Reshaping a nanobody against flagellar protein FlhE

The target is flagellar protein FlhE from Gammaproteobacteria: MKKIVKLTTWAAAVLLAQASLAATTDSWTSNKLAPNVVIAQTENSNFYTTPISVPKGALITTVSWDVGLYDNGAAGQFFTVCYARRYTTSYDICYDLTNMRVGSTTLFKGLDAKGQFKITGVLSGGTYPVYPRHRNTITVEYQY

The starting nanobody, numbered sequentially along its chain: EVQLVESGGGLVQAGGSLRLSCVASGINLDSSPIAWYRQPPGNERDWVATILMSNTKYADSVKGRFTVSRDNAKNTLYLQMNSLEPEDTATYYCWDIFKSIWGQGTLVTVSS

A model of the two together, with the target as the first chain:
């Protein structure tokens, strides 16, 4: 019993340290059929609504994605993921996905996790219209 | 007011080089995908190249001969055209894709 008192004190200090270090983490994932593209050189976007279950005051840690290529012969395919703050429609913080179509970024770290995302594709060259079968996926990790 | 103005076109011999400029006013060029298009006489517009942020893609017909660059301080996009061929003869346009804004074009004539 007497040697356990020191471990109990250490365990309490560890629990307090873990409580002070332990932000609660969670994530959400959404996928959507990639947009049909009827005309080259147009903005074609999936919009991702942040789930209501994301707590007020939660902050983004990591955003990851999986976006597919269109197979219509377009030599120019550009993709971005952009963030809009809550209560705005200005998607003004963007990350270029063009050469890393599966990946992650910390660019949005510390932003309000209740903000919204869009993934945009722009195609040049190739044959239109194109009706893709692939889905564009976003995962948002956050802490609170 | 928002506009794009191309310049730098002219007459050049085959095998020569030319640099086109696209100057933006009223918009920020690094906020949108910007494309170069060309329209050969009597033909439809052809895609040449598109730049978004630091990524550039080229049509196969110009790859290795044409280079896009951007000067954000001058809000200007450049098209460096090397090893020009008579089939590169066209009016060259820049286009802001998200804003759907075209420039007036600049004529390039490549003689043999």
């Amino acid at each position: 019993m007497k040697k356990i008192v020191k471990l109990t004190t250490w365990a309490a200090a560890v629990l307090l340290a873990q409580a002070s270090l332990a932000a609660t983490t969670d994530s959400w994932t959404s996928n959507k059929l990639a947009p049909n593209v009827v005309i080259a050189q147009t903005e074609n976007s999936n919009f991702y609504t942040t789930p209501i279950s994301v707590p007020k005051g939660a902050l983004i840690t990591t955003v990851s994605w999986d976006v597919g290529l269109y197979d219509n012969g377009a030599a120019g395919q550009f993709f971005t993921v952009c963030y809009a703050r809550r209560y705005t429609t200005s998607y003004d913080i963007c990350y270029d996905l063009t050469n890393m179509r599966v990946g992650s970024t910390t660019l949005f770290k510390g932003l309000d996790a209740k903000g919204q995302f869009k993934i945009t594709g722009v195609l040049s060259g190739g044959t239109y219209p194109v009706y893709p079968r692939h889905r564009n996926t976003i995962t948002v990790e956050y802490q609170y | 007011e928002v506009q794009l103005v191309e310049s730098g076109g002219g007459l050049v011999q085959a095998g020569g080089s030319l640099r086109l400029s696209c100057v933006a006013s009223g918009i920020n060029l690094d906020s949108s995908p910007i494309a170069w298009y060309r329209q050969p006489p009597g033909n439809e517009r052809d895609w040449v190249a598109t730049i978004l942020m630091s990524n550039t893609k080229y049509a196969d017909s110009v790859k290795g001969r044409f280079t896009v660059s951007r000067d954000n301080a001058k809000n200007t996009l450049y098209l460096q055209m090397n090893s020009l061929e008579p089939e590169d003869t066209a009016t060259y346009y820049c286009w802001d894709i998200f804003k759907s804004i075209w420039g007036q074009g600049t004529l390039v004539t490549v003689s043999s």

All structures and outcomes here are computed rather than measured, with each change judged by how the predicted interface scores.

The first variant, P33M+T56I+F98W, scores above the starting design and becomes the template, the design on which later replacements are made and judged. In CDR1, proline 33 only grazes the target's V122, whereas the longer methionine lies against both V122 and F78. In CDR3, W98 gives up the phenylalanine's contacts with target T120 and V122, but reaches K2 and hydrogen-bonds to E43. Position 56 stays marginal, and CDR2 loses some contacts, including a hydrogen bond from T50 to target S124. Better hydrophobic coverage by M33 is a plausible benefit, though no replacement is tested alone.

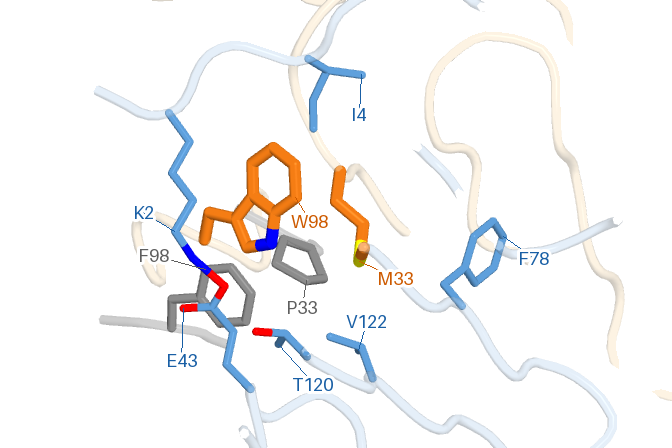
F98W and P33M with target K2, E43, F78 and V122, showing old side chains in gray, new ones in orange and target residues in blue. In every panel, a dashed line is a polar contact in that particular model; only those that persist from model to model count as bonds in the text.

T50A scores below the template and is dropped. Alanine at this CDR2 position still touches the target's F78, but the binder's W95 loses contact with target Q41. Threonine's hydroxyl and methyl groups may fill this space better than alanine can.

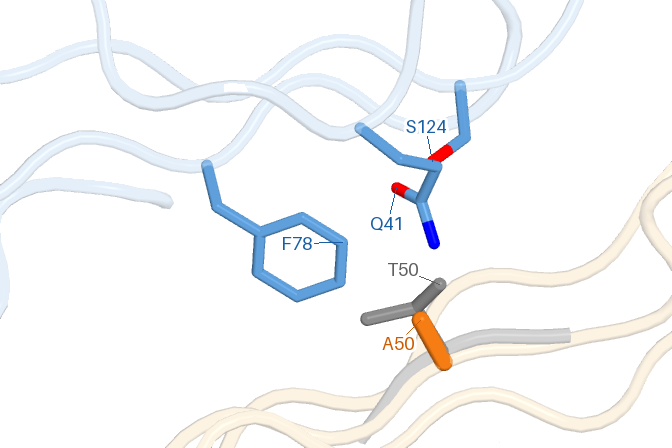
T50A with target Q41, F78 and S124.

With N55S the score rises above the template's, and the replacement is kept. In the template, this CDR2 asparagine hydrogen-bonds to target D96 and touches T98. Serine does both, adds a hydrogen bond to N99 and contacts F78, while the binder's M53 settles against D96. Asparagine makes those same contacts in the starting design, so the shorter serine may simply fit this polar patch more easily.

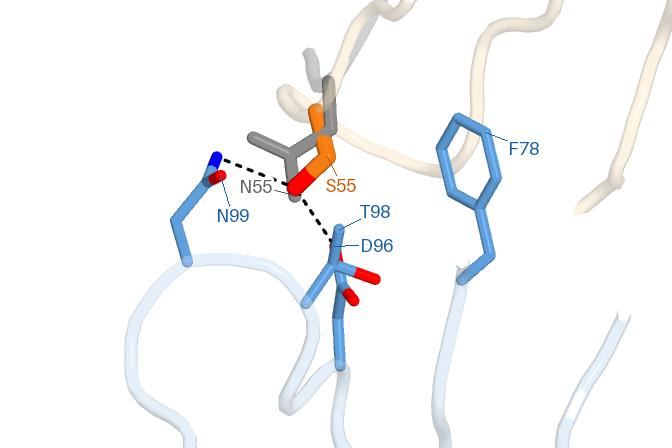
N55S with target F78, D96, T98 and N99.

L52S falls far below the template. Leucine 52, in CDR2, rests against target F78 and D96, and with serine the complex can no longer be modelled reliably. A small polar side chain probably leaves the aromatic ring of F78 poorly covered.

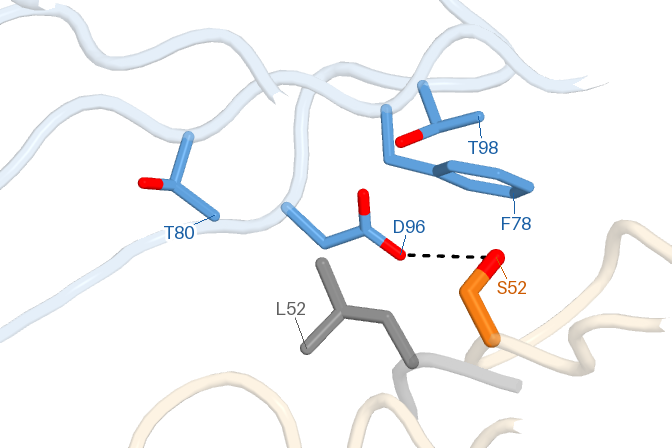
L52S with target F78, T80, D96 and T98.

Next, M33I+M53N comes in below the template and is set aside. Isoleucine 33 keeps the methionine's partners, target F78 and V122, while asparagine 53 only brushes the D96 that methionine leans on. The thinner contact at 53 could explain the loss, but so could a poorer fit of the branched isoleucine.

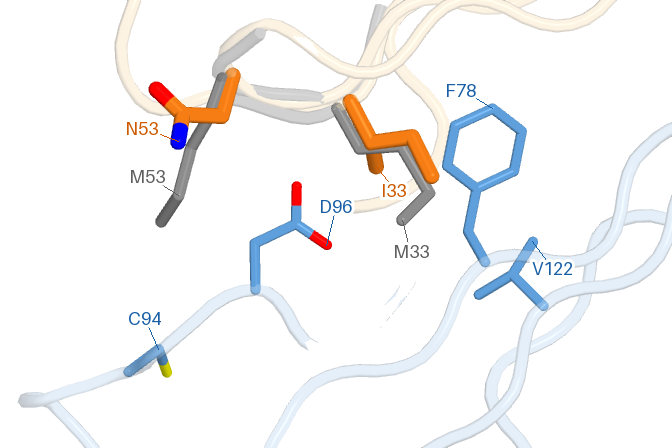
M33I and M53N with target F78, C94, D96 and V122.

T50K+I51T+S55N scores far below the template. No dependable binding arrangement emerges, so only the old contacts offer clues. Returning to asparagine at 55 undoes an earlier gain, and I51 hardly meets the target, though it may support CDR2. Lysine 50 is a likely culprit, since it puts a long, charged side chain where threonine fits against target F78.

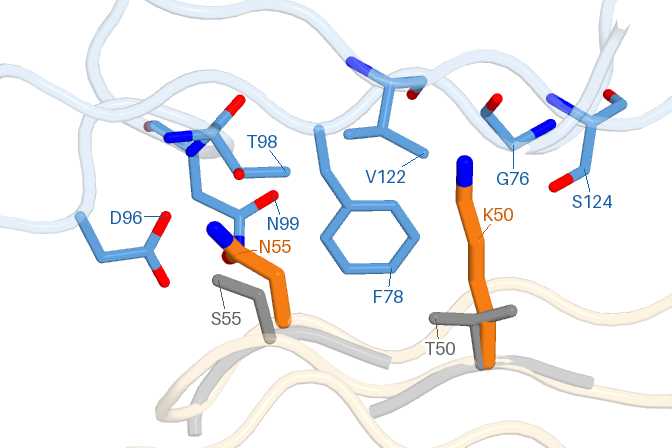
S55N and T50K, overlaid on the template's pose, with target F78, D96, N99 and S124.

For T50E+S55L+K57W, the score is again far below the template's. The prediction finds no convincing placement. Leucine cannot make the side-chain hydrogen bonds available to S55 near target D96 and N99, and glutamate brings a charge next to F78. Tryptophan replaces a slender CDR2 lysine that lies along target G76 and F78 and hydrogen-bonds to N99. Any of these could be damaging.

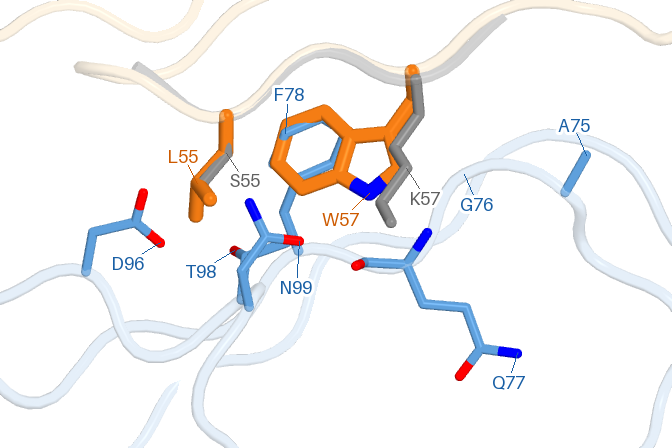
S55L and K57W, overlaid on the template's pose, with target G76, F78, D96 and N99.

L52V+I56V+K57R lands far below the template. Each replacement looks conservative, yet the modelled docking becomes uncertain. Valine 52 has less reach toward target F78 than leucine, and arginine's broad tip may not fit where K57 meets N99. Position 56 has little contact to lose, but the individual effects cannot be separated.

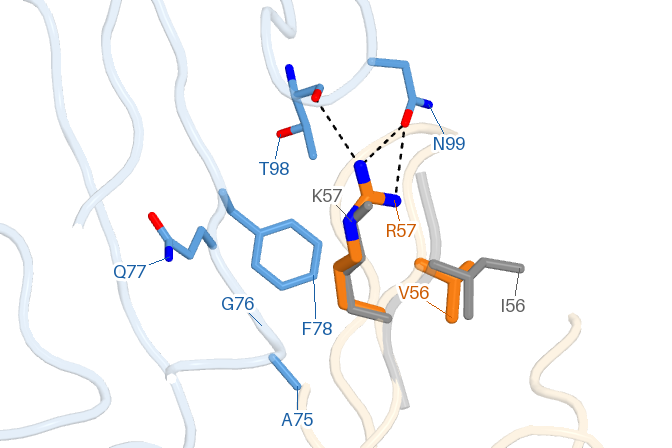
K57R and I56V with target G76, F78, T98 and N99.

The pair T50V+M53L scores far below the template. It yields no trustworthy complex to inspect. Valine has nearly the shape of threonine but lacks its hydroxyl, which may matter beside target F78 and the nearby polar residues. Leucine is less flexible than methionine and might sit less well against target D96.

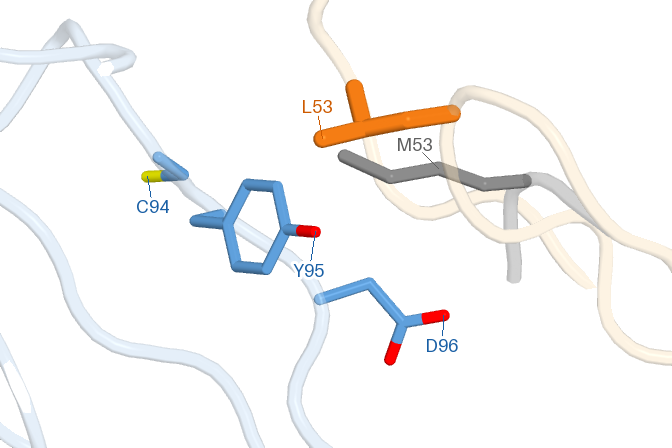
M53L with target C94, Y95 and D96.

L52V+Y58D+W95F also ends far below the template. The binder's position is unresolved. Its Y58 only skims target A75, and W95 has no consistent target contact in the template, although both aromatics may support the nanobody's own structure. Valine 52 appears in another variant that fares as badly, which casts suspicion on shortening this side chain without proving the point.

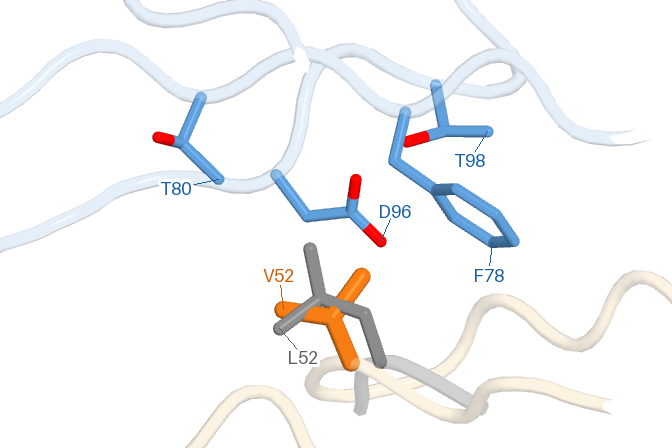
L52V with target F78, T80, D96 and T98.

L52F scores about level with the template, so leucine stays. Phenylalanine preserves the contacts with target F78 and D96 and extends to T80, while the binder's I97 picks up Q41. Together with the serine result, this suggests that position 52 needs a sizeable hydrophobic group, with no evident reward for going beyond leucine.

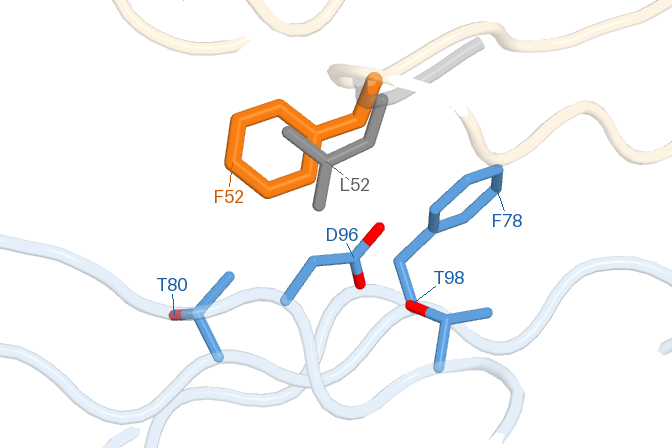
L52F with target F78, T80, D96 and T98.

W98K+S100K scores above the template and takes its place. Both replacements are in CDR3. Tryptophan's hydrogen bond and packing with target E43 give way to a glancing lysine contact, and position 100 has no lasting target contact before or after. Elsewhere, binder I97 gains target Q41 and binder L52 loses D96. These contacts do not explain the gain. Added positive charge near the acidic E43 may help, but neither lysine is tested separately.

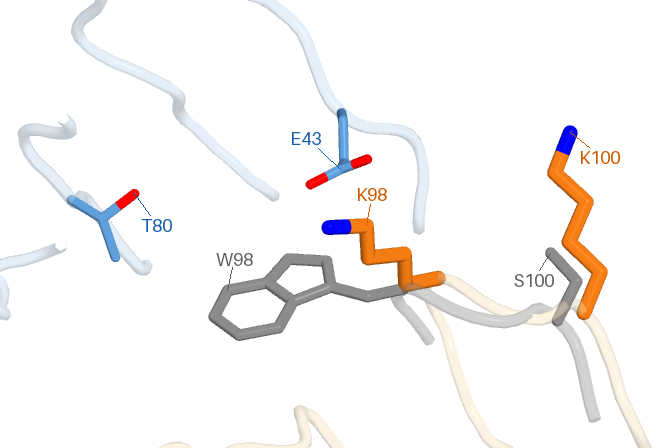
W98K and S100K with target E43 and T80.

I97T leaves the score essentially unchanged and is not adopted. Like isoleucine, threonine at this CDR3 position touches target Q41 and V122, and it adds a hydrogen bond to Q41. The binder's T50 also bonds to Q41, while framework Y37 stops doing so. Trading partners around this glutamine seems to bring no net benefit.

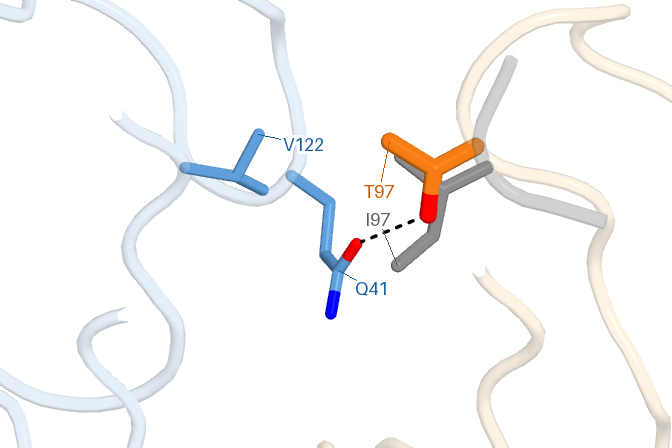
I97T with target Q41 and V122.

T50I drops far below the template. This change alone, at a residue that sits against target F78, leaves the complex without a credible modelled arrangement. Hydrophobicity is evidently not enough here. Since alanine costs less and every variant carrying valine or a larger residue scores far below its template, the site probably favors both threonine's compact size and its hydroxyl.

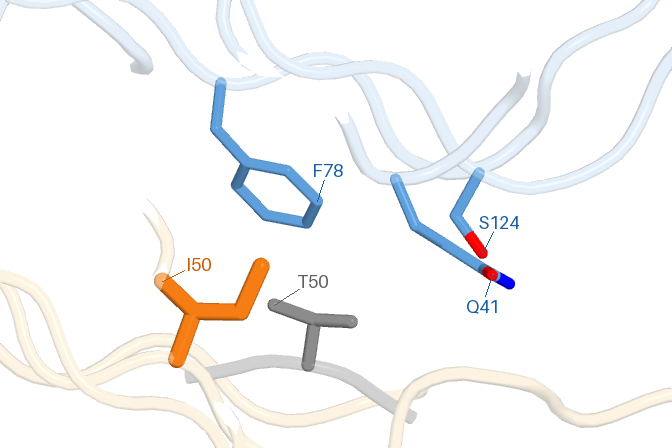
T50I with target Q41, F78 and S124.

M53F+S55Y, too, scores far below the template. The prediction cannot place the binder with any assurance. Two rigid rings replace a flexible methionine against target D96 and a small serine bonded to D96 and N99. Crowding and lost hydrogen bonds are reasonable guesses, with the blame unassigned between the two positions.

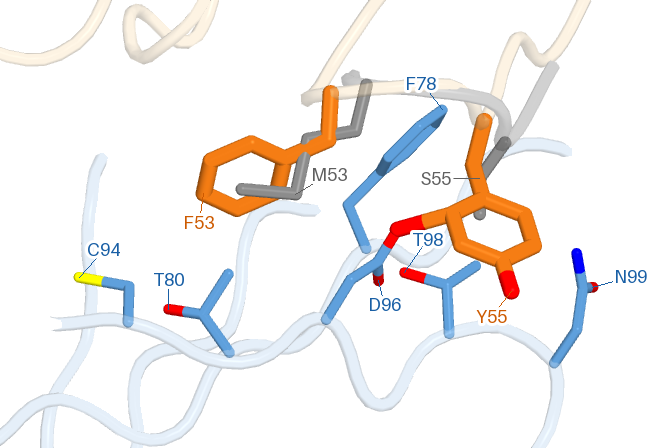
S55Y and M53F with target F78, D96, T98 and N99.

With I97M, the score is on a par with the template's, and isoleucine remains. Methionine keeps target Q41 and V122 and also reaches T42 and E43. As with phenylalanine at 52, touching more of the target does not by itself improve the prediction.

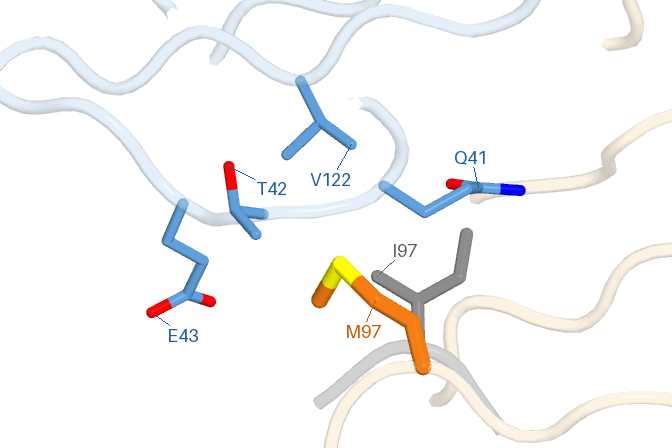
I97M with target Q41, T42, E43 and V122.

The best design overall carries P33M+N55S+T56I+F98K+S100K relative to the start. It scores far above the starting design, though its predicted interface is only moderately confident.

Its sequence is: EVQLVESGGGLVQAGGSLRLSCVASGINLDSSMIAWYRQPPGNERDWVATILMSSIKYADSVKGRFTVSRDNAKNTLYLQMNSLEPEDTATYYCWDIKKKIWGQGTLVTVSS

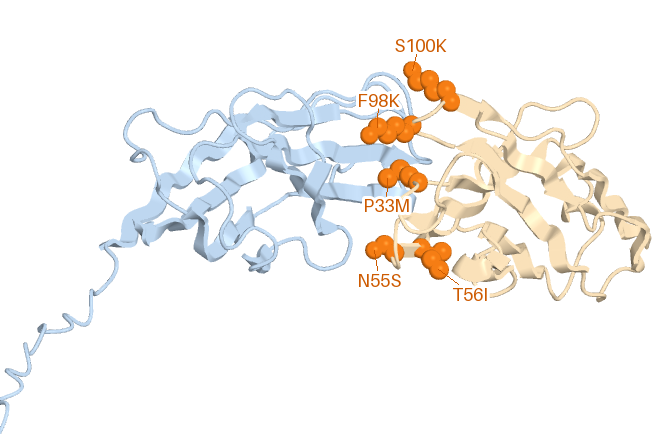
The whole final complex, with the target in pale blue, the binder in pale orange and side chains that differ from the start as orange spheres.

The predictions favor a binder that surrounds the target's F78, on an exposed strand, mainly with CDR2. They prefer threonine at binder position 50, a large hydrophobic residue such as leucine or phenylalanine at 52, and a small hydrogen-bonding serine at 55 facing target D96 and N99. Methionine 33 spans target F78 and V122, methionine 53 rests on D96, and lysine 57 runs along G76 and F78 to N99. These three are sensible to keep, although they are only changed in combination.

Around that core, framework W47 covers target A75, G76 and S124, and Y37 hydrogen-bonds to Q41. CDR3 appears more forgiving: position 97 accepts isoleucine, threonine or methionine against target Q41 and V122, and lysines at 98 and 100 are favored as a pair. The predictions argue against replacing T50, shrinking L52 or putting bulky side chains at 55, and they give no reason to add contacts for their own sake.